Designing a nanobody against Protein MIX23

A valine stands out on one helix of the cnidarian Protein MIX23, where side chains from two loops of the starting nanobody converge on it. Leucines and an isoleucine lie nearby, bordered by glutamates and lysines. All structures and binding effects described here are computed estimates that have not been tested by experiment.

Target sequence: MSCEDFGEFKEALKVLRLIDDKIIYQLNKSIPTDSFAREINAEHKCRELYNELLAGYKTRDQAIKKCITLVSENTKQLRETNDKRPDDFQVMKDLRKEQTKLRLMQSELSVEEIIQQRTVKAFNERCWKYFKPPQ

Starting nanobody: EVQLLESGGGEVQPGGSLRLSCAASGFTLGGYAMSWYRQAPGKQREWVSVIMKNGLIVYAESVKGRFTISRDNAKNTLYLQMSSLRAEDTAVYYCAKVDITGGILSIYWGQGTLVTVKP

Co-folded model of the target and the binder:
């Protein structure tokens, strides 16, 4: 499972994050910044891109948070075991590794927020007058 | 049991073409993001291209314009059409499945197929 291997987790997450670069490219290519654009085509394209970013964000948020939960639960178990067997060097080593993995995954959640804010900003700047998201 | 089996590798002259195939079993290929990676001798594995579940395709800059990823859902097979091959394209090419079953993000690798550009 990739929650056990941060390298594989991050590689898979990088693949899913490629959709944001494509959305930004499509916004710049297909949604004009001036008022002479064909409004019906712009509204449809903005709605398409909005649905893509929602689906991508839901997927990535769920994946990062799930792994944080699983690694946090395992860290708690290792800490309890270490408290009961403080002279077991392998348990202490495993605890340190799991704590490092948890910190790295929490950092990826922070990176995810920055990535999503960038894309949402670009979307709003280009699409606000053509498409208003539900809510 | 997820299985990914690459084929179509071989020797080719610079400027030549090859088509790689990745036969998938144990899952429906079209329901997942599917990628090609490659690993040159002595180097880290690097990403080449992806086709997303919704059909969105992205390429690494080093292969854009020369490689084409595609899939055939009826045959449950992923393809990489490589053209204008260069010496630096020499590598073992891996098919990969990006999976989020149960909310757990995973990547599954094939065994790889060797592409060699040069006599």
């Amino acid at each position: 499972m990739s929650c056990e291997d941060f390298g594989e987790f991050k590689e898979a997450l990088k693949v899913l994050r490629l959709i944001d670069d494509k959305i930004i490219y499509q916004l710049n290519k297909s949604i004009p910044t001036d008022s002479f654009a064909r409004e019906i085509n712009a509204e449809h394209k903005c709605r398409e891109l909005y649905n893509e970013l929602l689906a991508g964000y839901k997927t990535r948020d769920q994946a990062i948070k799930k792994c944080i939960t699983l690694v946090s639960e395992n860290t708690k178990q290792l800490r309890e075991t270490n408290d009961k067997r403080p002279d077991d060097f392998q348990v202490m080593k495993d605890l340190r590794k799991e704590q490092t993995k948890l910190r790295l995954m929490q950092s990826e959640l922070s990176v995810e927020e920055i990535i999503q804010q960038r894309t949402v900003k670009a979307f709003n700047e280009r699409c606000w007058k053509y498409f208003k998201p539900p809510q | 049991e997820v299985q990914l089996l690459e084929s179509g590798g071989g020797e080719v002259q610079p400027g030549g073409s090859l088509r790689l195939s990745c036969a998938a079993s144990g899952f429906t290929l079209g329901g997942y993001a599917m990628s090609w990676y490659r690993q040159a001798p002595g180097k880290q594995r690097e990403w080449v291209s992806v086709i997303m579940k919704n059909g969105l395709i992205v390429y690494a800059e080093s292969v854009k314009g020369r490689f084409t990823i595609s899939r055939d859902n009826a045959k449950n097979t992923l393809y990489l059409q490589m053209s204008s091959l260069r010496a630096e394209d020499t590598a073992v090419y891996y098919c990969a499945k990006v999976d989020i079953t149960g909310g757990i993000l995973s990547i599954y690798w094939g065994q790889g197929t060797l592409v060699t550009v040069k006599p």

Numbering runs sequentially along each chain, without an antibody scheme. That valine is target V15, covered by binder V50 and M52 in CDR2 and V98 in CDR3. Binder L105, also in CDR3, sits among target F9, A12, L13, L16 and A63. In the framework, binder Y37 hydrogen-bonds to target E11, and binder W47 rests on target L18. Each variant is made from, and compared with, the best design so far, called the incumbent.

What does S35K do in the binder's CDR1? The modelled interface deteriorates sharply, and the starting design stays the incumbent. S35 only grazes target V15, and with lysine the nanobody cannot be placed reliably. A long, charged side chain probably fits poorly so close to this nonpolar surface.

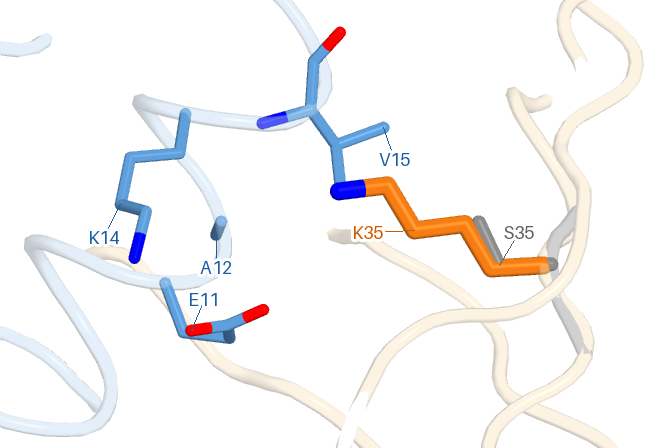
S35K laid onto the incumbent's pose, with the old side chain gray, the new one orange, and target E11, A12, K14 and V15 blue. Throughout, dashed lines are the polar contacts of just the one model drawn; the text goes by what most predictions agree on, which may be fewer bonds.

How does S106D fare in CDR3? It makes the modelled interface deteriorate greatly, so serine stays. S106 lightly brushes target S2 and A12, whereas the variant has no dependable pose. The cost of partly burying a carboxylate may be responsible, though such faint contacts cannot establish that.

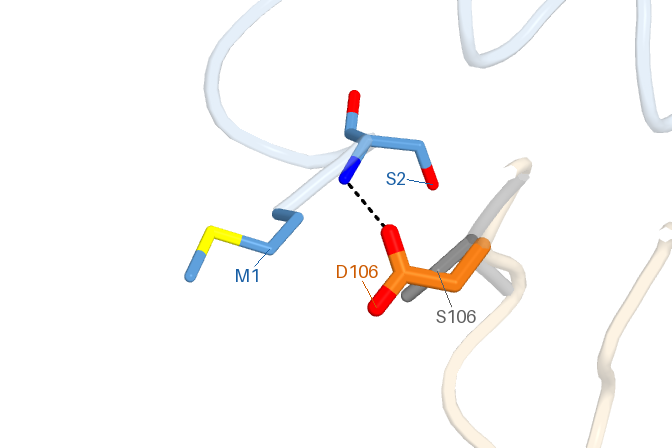
Binder S106D beside target M1 and S2.

What follows from L105M in CDR3? The modelled interface deteriorates, and leucine is retained. L105 fills the hydrophobic pocket of target F9, A12, L13, L16 and A63 while its backbone hydrogen-bonds to target S2. With methionine, the binding arrangement becomes uncertain. Both residues are nonpolar, which suggests that leucine's branched, less flexible shape matters too.

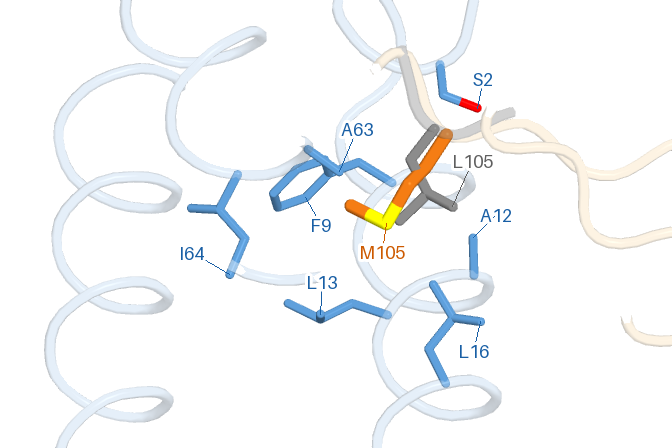
Binder L105M among target S2, F9, A12, L13, L16, A63 and I64.

How does the design respond to G102P in CDR3? Its modelled interface deteriorates severely, and the change is dropped. G102 makes only glancing contact with target K66, yet the proline variant yields no trustworthy placement. Glycine allows backbone angles that proline forbids, so this position may help shape the loop carrying binder I104 and L105.

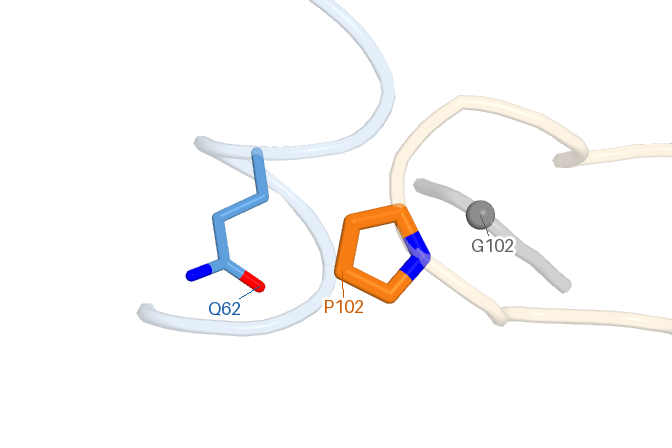
Binder G102P laid onto the incumbent's pose, near target Q62.

What is the effect of V50F in CDR2? A large deterioration of the modelled interface follows, and valine remains. V50 lies directly against target V15, while the phenylalanine variant has no well-defined pose. The space probably suits a small hydrophobic group and leaves too little room for a ring.

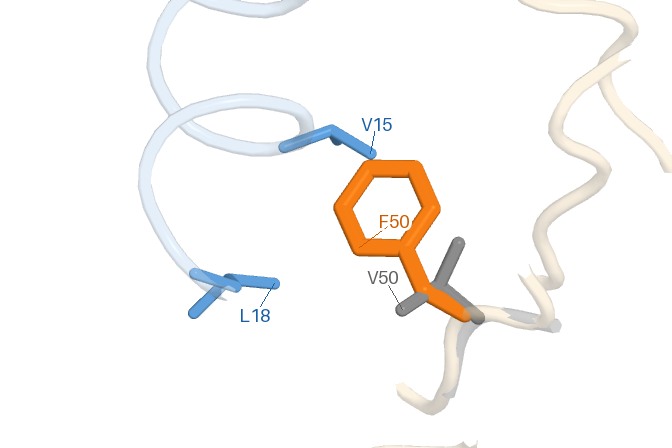
Binder V50F laid onto the incumbent's pose, with target V15 and L18.

Where does I57D in CDR2 lead? The modelled interface deteriorates, leaving the incumbent in place. I57 skims target K22, and D57 keeps no consistent contact with the target. An aspartate near a lysine might be expected to form a salt bridge, but none persists here, perhaps because the side chain points elsewhere.

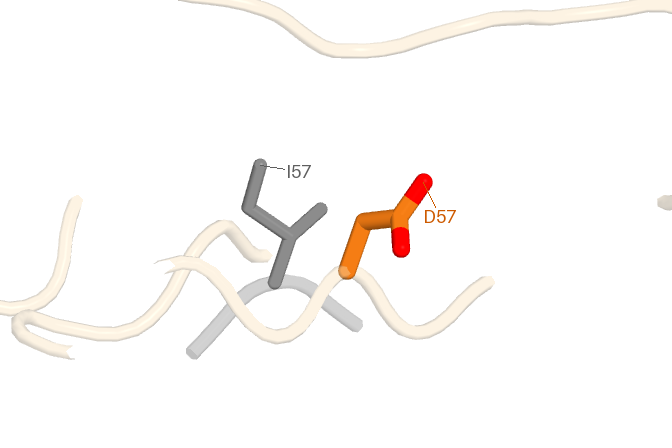
Binder I57D, with no target residue close enough to be drawn.

And what of I57V at the same position? The modelled interface is essentially unchanged, so the incumbent keeps isoleucine. Valine skims target K22 just as isoleucine does. Both are nonpolar and branch at the beta carbon, and the extra carbon of isoleucine seems to contribute little.

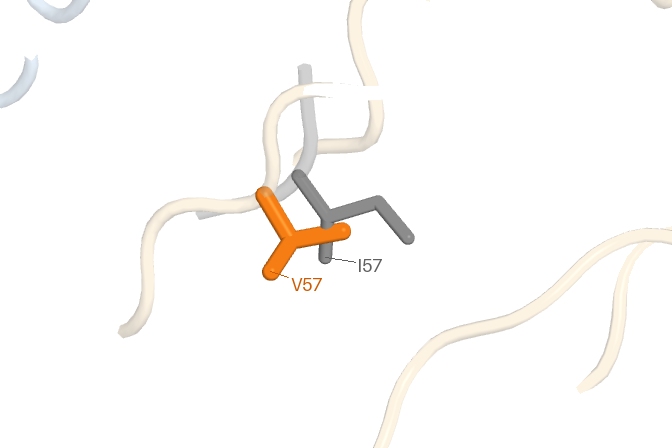
Binder I57V, with no target residue within drawing range.

What happens with M52I in CDR2? The modelled interface deteriorates, and the change is set aside. Methionine presses against target V15, whereas isoleucine loses that packing and only just reaches target I19. Its shorter, beta-branched side chain probably cannot extend far enough over the helix.

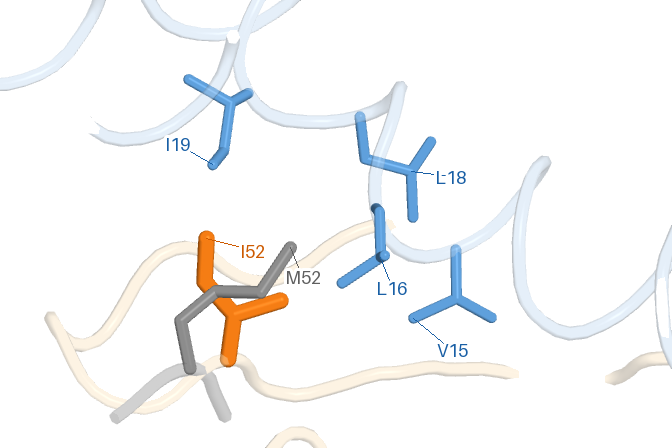
Binder M52I facing target V15, L16, L18 and I19.

How does S106T in CDR3 compare with the incumbent? The modelled interface deteriorates, so serine is kept. Faint contacts with target S2 and A12 give way to faint ones with target M1 and S2, which explains little. Since aspartate also fares poorly here, the position may have little tolerance for anything larger than serine.

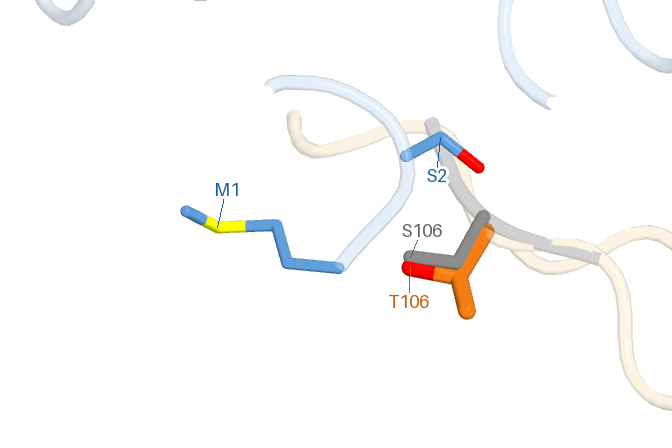
Binder S106T beside target M1 and S2.

What comes of M52F in CDR2? The modelled interface improves, and this variant becomes the incumbent. Where methionine rests on target V15, phenylalanine spreads across target L16, L18 and I19. Its neighbours engage as well: binder N54 gains a hydrogen bond to target E52, the backbone of binder I57 gains one to target K22, and binder V58 settles against that lysine. The broad ring plausibly covers hydrophobic surface that methionine and isoleucine cannot, seating the whole loop better.

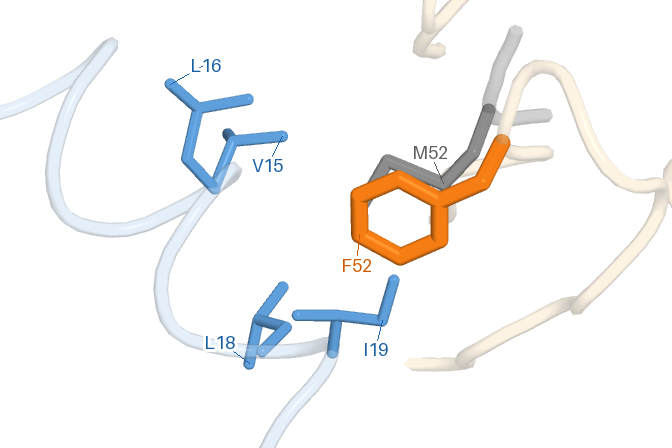
Binder M52F facing target V15, L16, L18 and I19.

With F52 in place, what does G103T do in CDR3? The modelled interface deteriorates steeply, and glycine stays. G103 lies lightly along target Q62, A63 and K66, while threonine leans on Q62. Binder V98 picks up packing with target A12, and binder I100 with target L16, but binder L105 loses its own contact with L16. The added side chain appears to rearrange the loop, and the new contacts may not make up for disturbing the leucine.

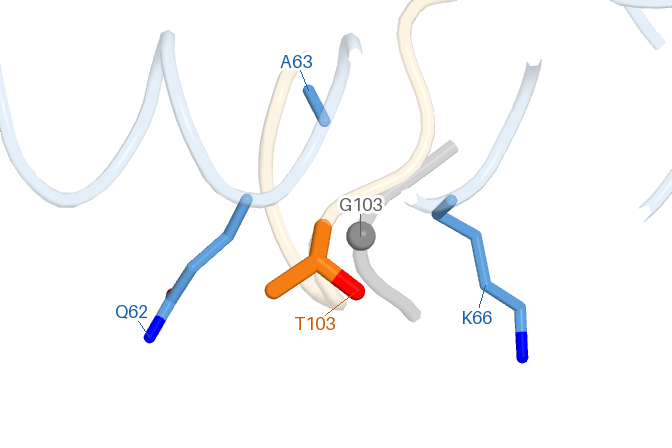
Binder G103T alongside target Q62, A63 and K66.

How does N54H in CDR2 turn out? It causes the modelled interface to deteriorate and is not carried forward. N54 both hydrogen-bonds to target E52 and nestles against it, whereas histidine makes no lasting target contact. Histidine can also donate hydrogen bonds, so the likely difficulty is the size and geometry of its ring.

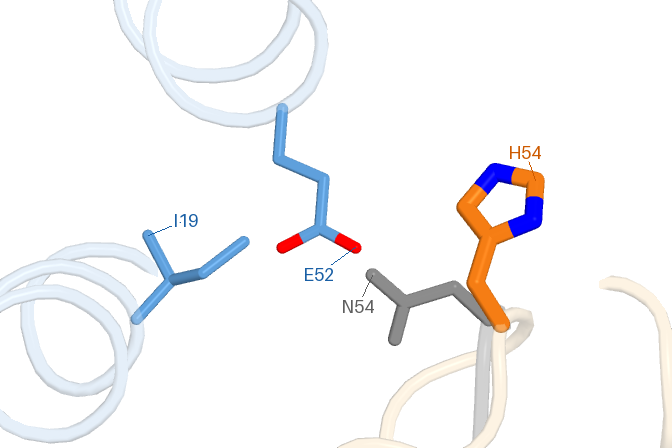
Binder N54H with target I19 and E52.

What results from L105D in CDR3? The modelled interface deteriorates heavily, and the M52F design remains the incumbent. Leucine's pocket contacts and backbone bond to target S2 give way to a complex with no reliable arrangement. Aspartate would have to shed water to enter a nonpolar hollow, which is probably very costly for a charged group.

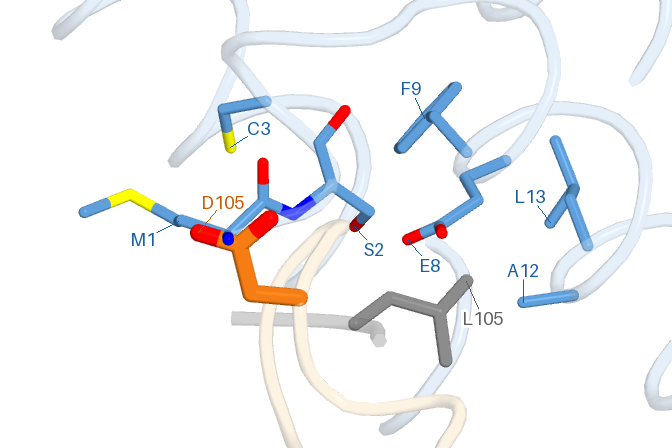
Binder L105D laid onto the incumbent's pose, with target M1, S2, C3, E8, F9, A12 and L13.

What about L105N, with a neutral amide at that position? Again the modelled interface deteriorates by a wide margin, and leucine stays. Whereas L105 is seated between target F9, L13 and their neighbours, the asparagine variant cannot be positioned with confidence. Charge alone therefore seems not to be the problem. Taken with the milder setback from methionine, this suggests a pocket that needs a nonpolar occupant and prefers leucine's shape.

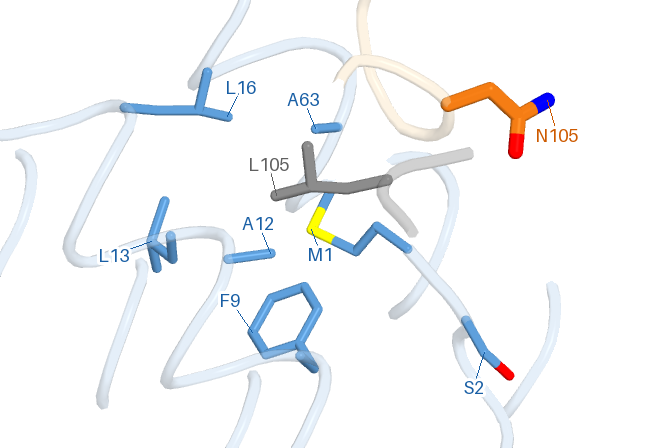
Binder L105N among target M1, S2, F9, A12, L13, L16 and A63.

What does I57T do in CDR2? The modelled interface improves, making this variant the incumbent. T57 keeps the backbone hydrogen bond to target K22, while binder L56 loses its packing against target I19, so the contacts do not explain the gain. Threonine retains the beta branching of isoleucine and valine, which aspartate lacks, and its hydroxyl may suit an exposed position. That inference is tentative, since the valine and aspartate variants lack F52.

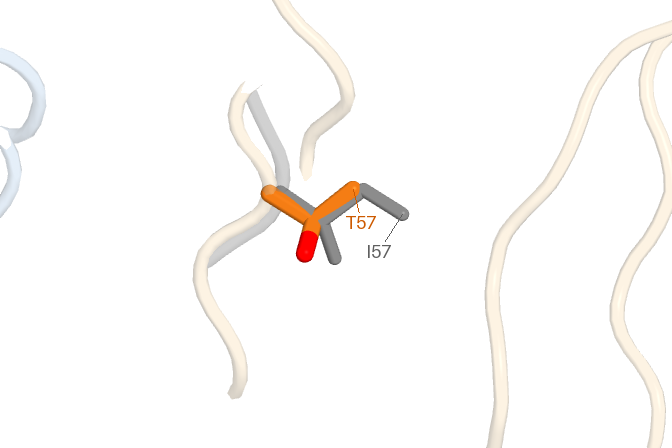
Binder I57T, with no target residue near enough to be shown.

The best design overall is M52F + I57T. Its modelled interface is greatly improved over that of the starting nanobody and is predicted with confidence.

Final nanobody: EVQLLESGGGEVQPGGSLRLSCAASGFTLGGYAMSWYRQAPGKQREWVSVIFKNGLTVYAESVKGRFTISRDNAKNTLYLQMSSLRAEDTAVYYCAKVDITGGILSIYWGQGTLVTVKP

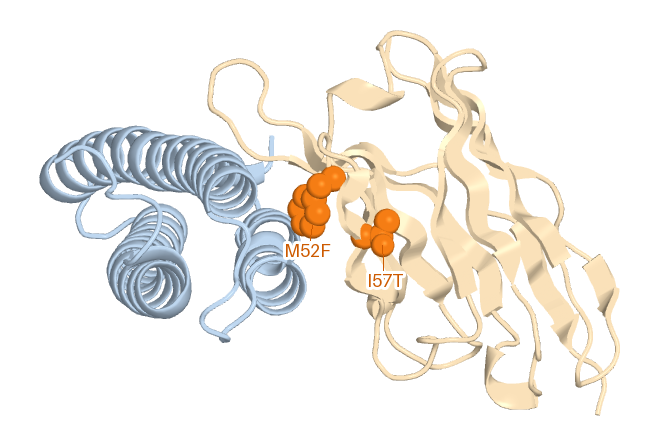
The whole final complex, with the target pale blue, the binder pale orange, and the changed side chains F52 and T57 as orange spheres.

The predictions favor a binder that covers the hydrophobic helical surface of MIX23 with side chains of well-matched size. On the binder, that means leucine at 105 for the pocket of target F9, A12, L13, L16 and A63, phenylalanine at 52 across target L16, L18 and I19, and a compact valine at 50 against target V15. Binder W47, L56, V58, V98, I100, I104 and I107 extend the packing, although no variant tests them.

Around this core, the favored model has hydrogen bonds from binder N54 to target E52 and from binder Y37 to target E11. The binder backbone at 57, 105 and 107 bonds to target K22, S2 and E8, respectively. Threonine is the preferred side chain among those tried at binder position 57, and CDR3 does best keeping glycine at 102 and 103 and serine at 106. The predictions disfavor a binder with methionine or, especially, a polar residue at 105, lysine at 35, aspartate at 57, phenylalanine at 50, isoleucine at 52, histidine at 54, or added bulk or rigidity in the small residues around L105.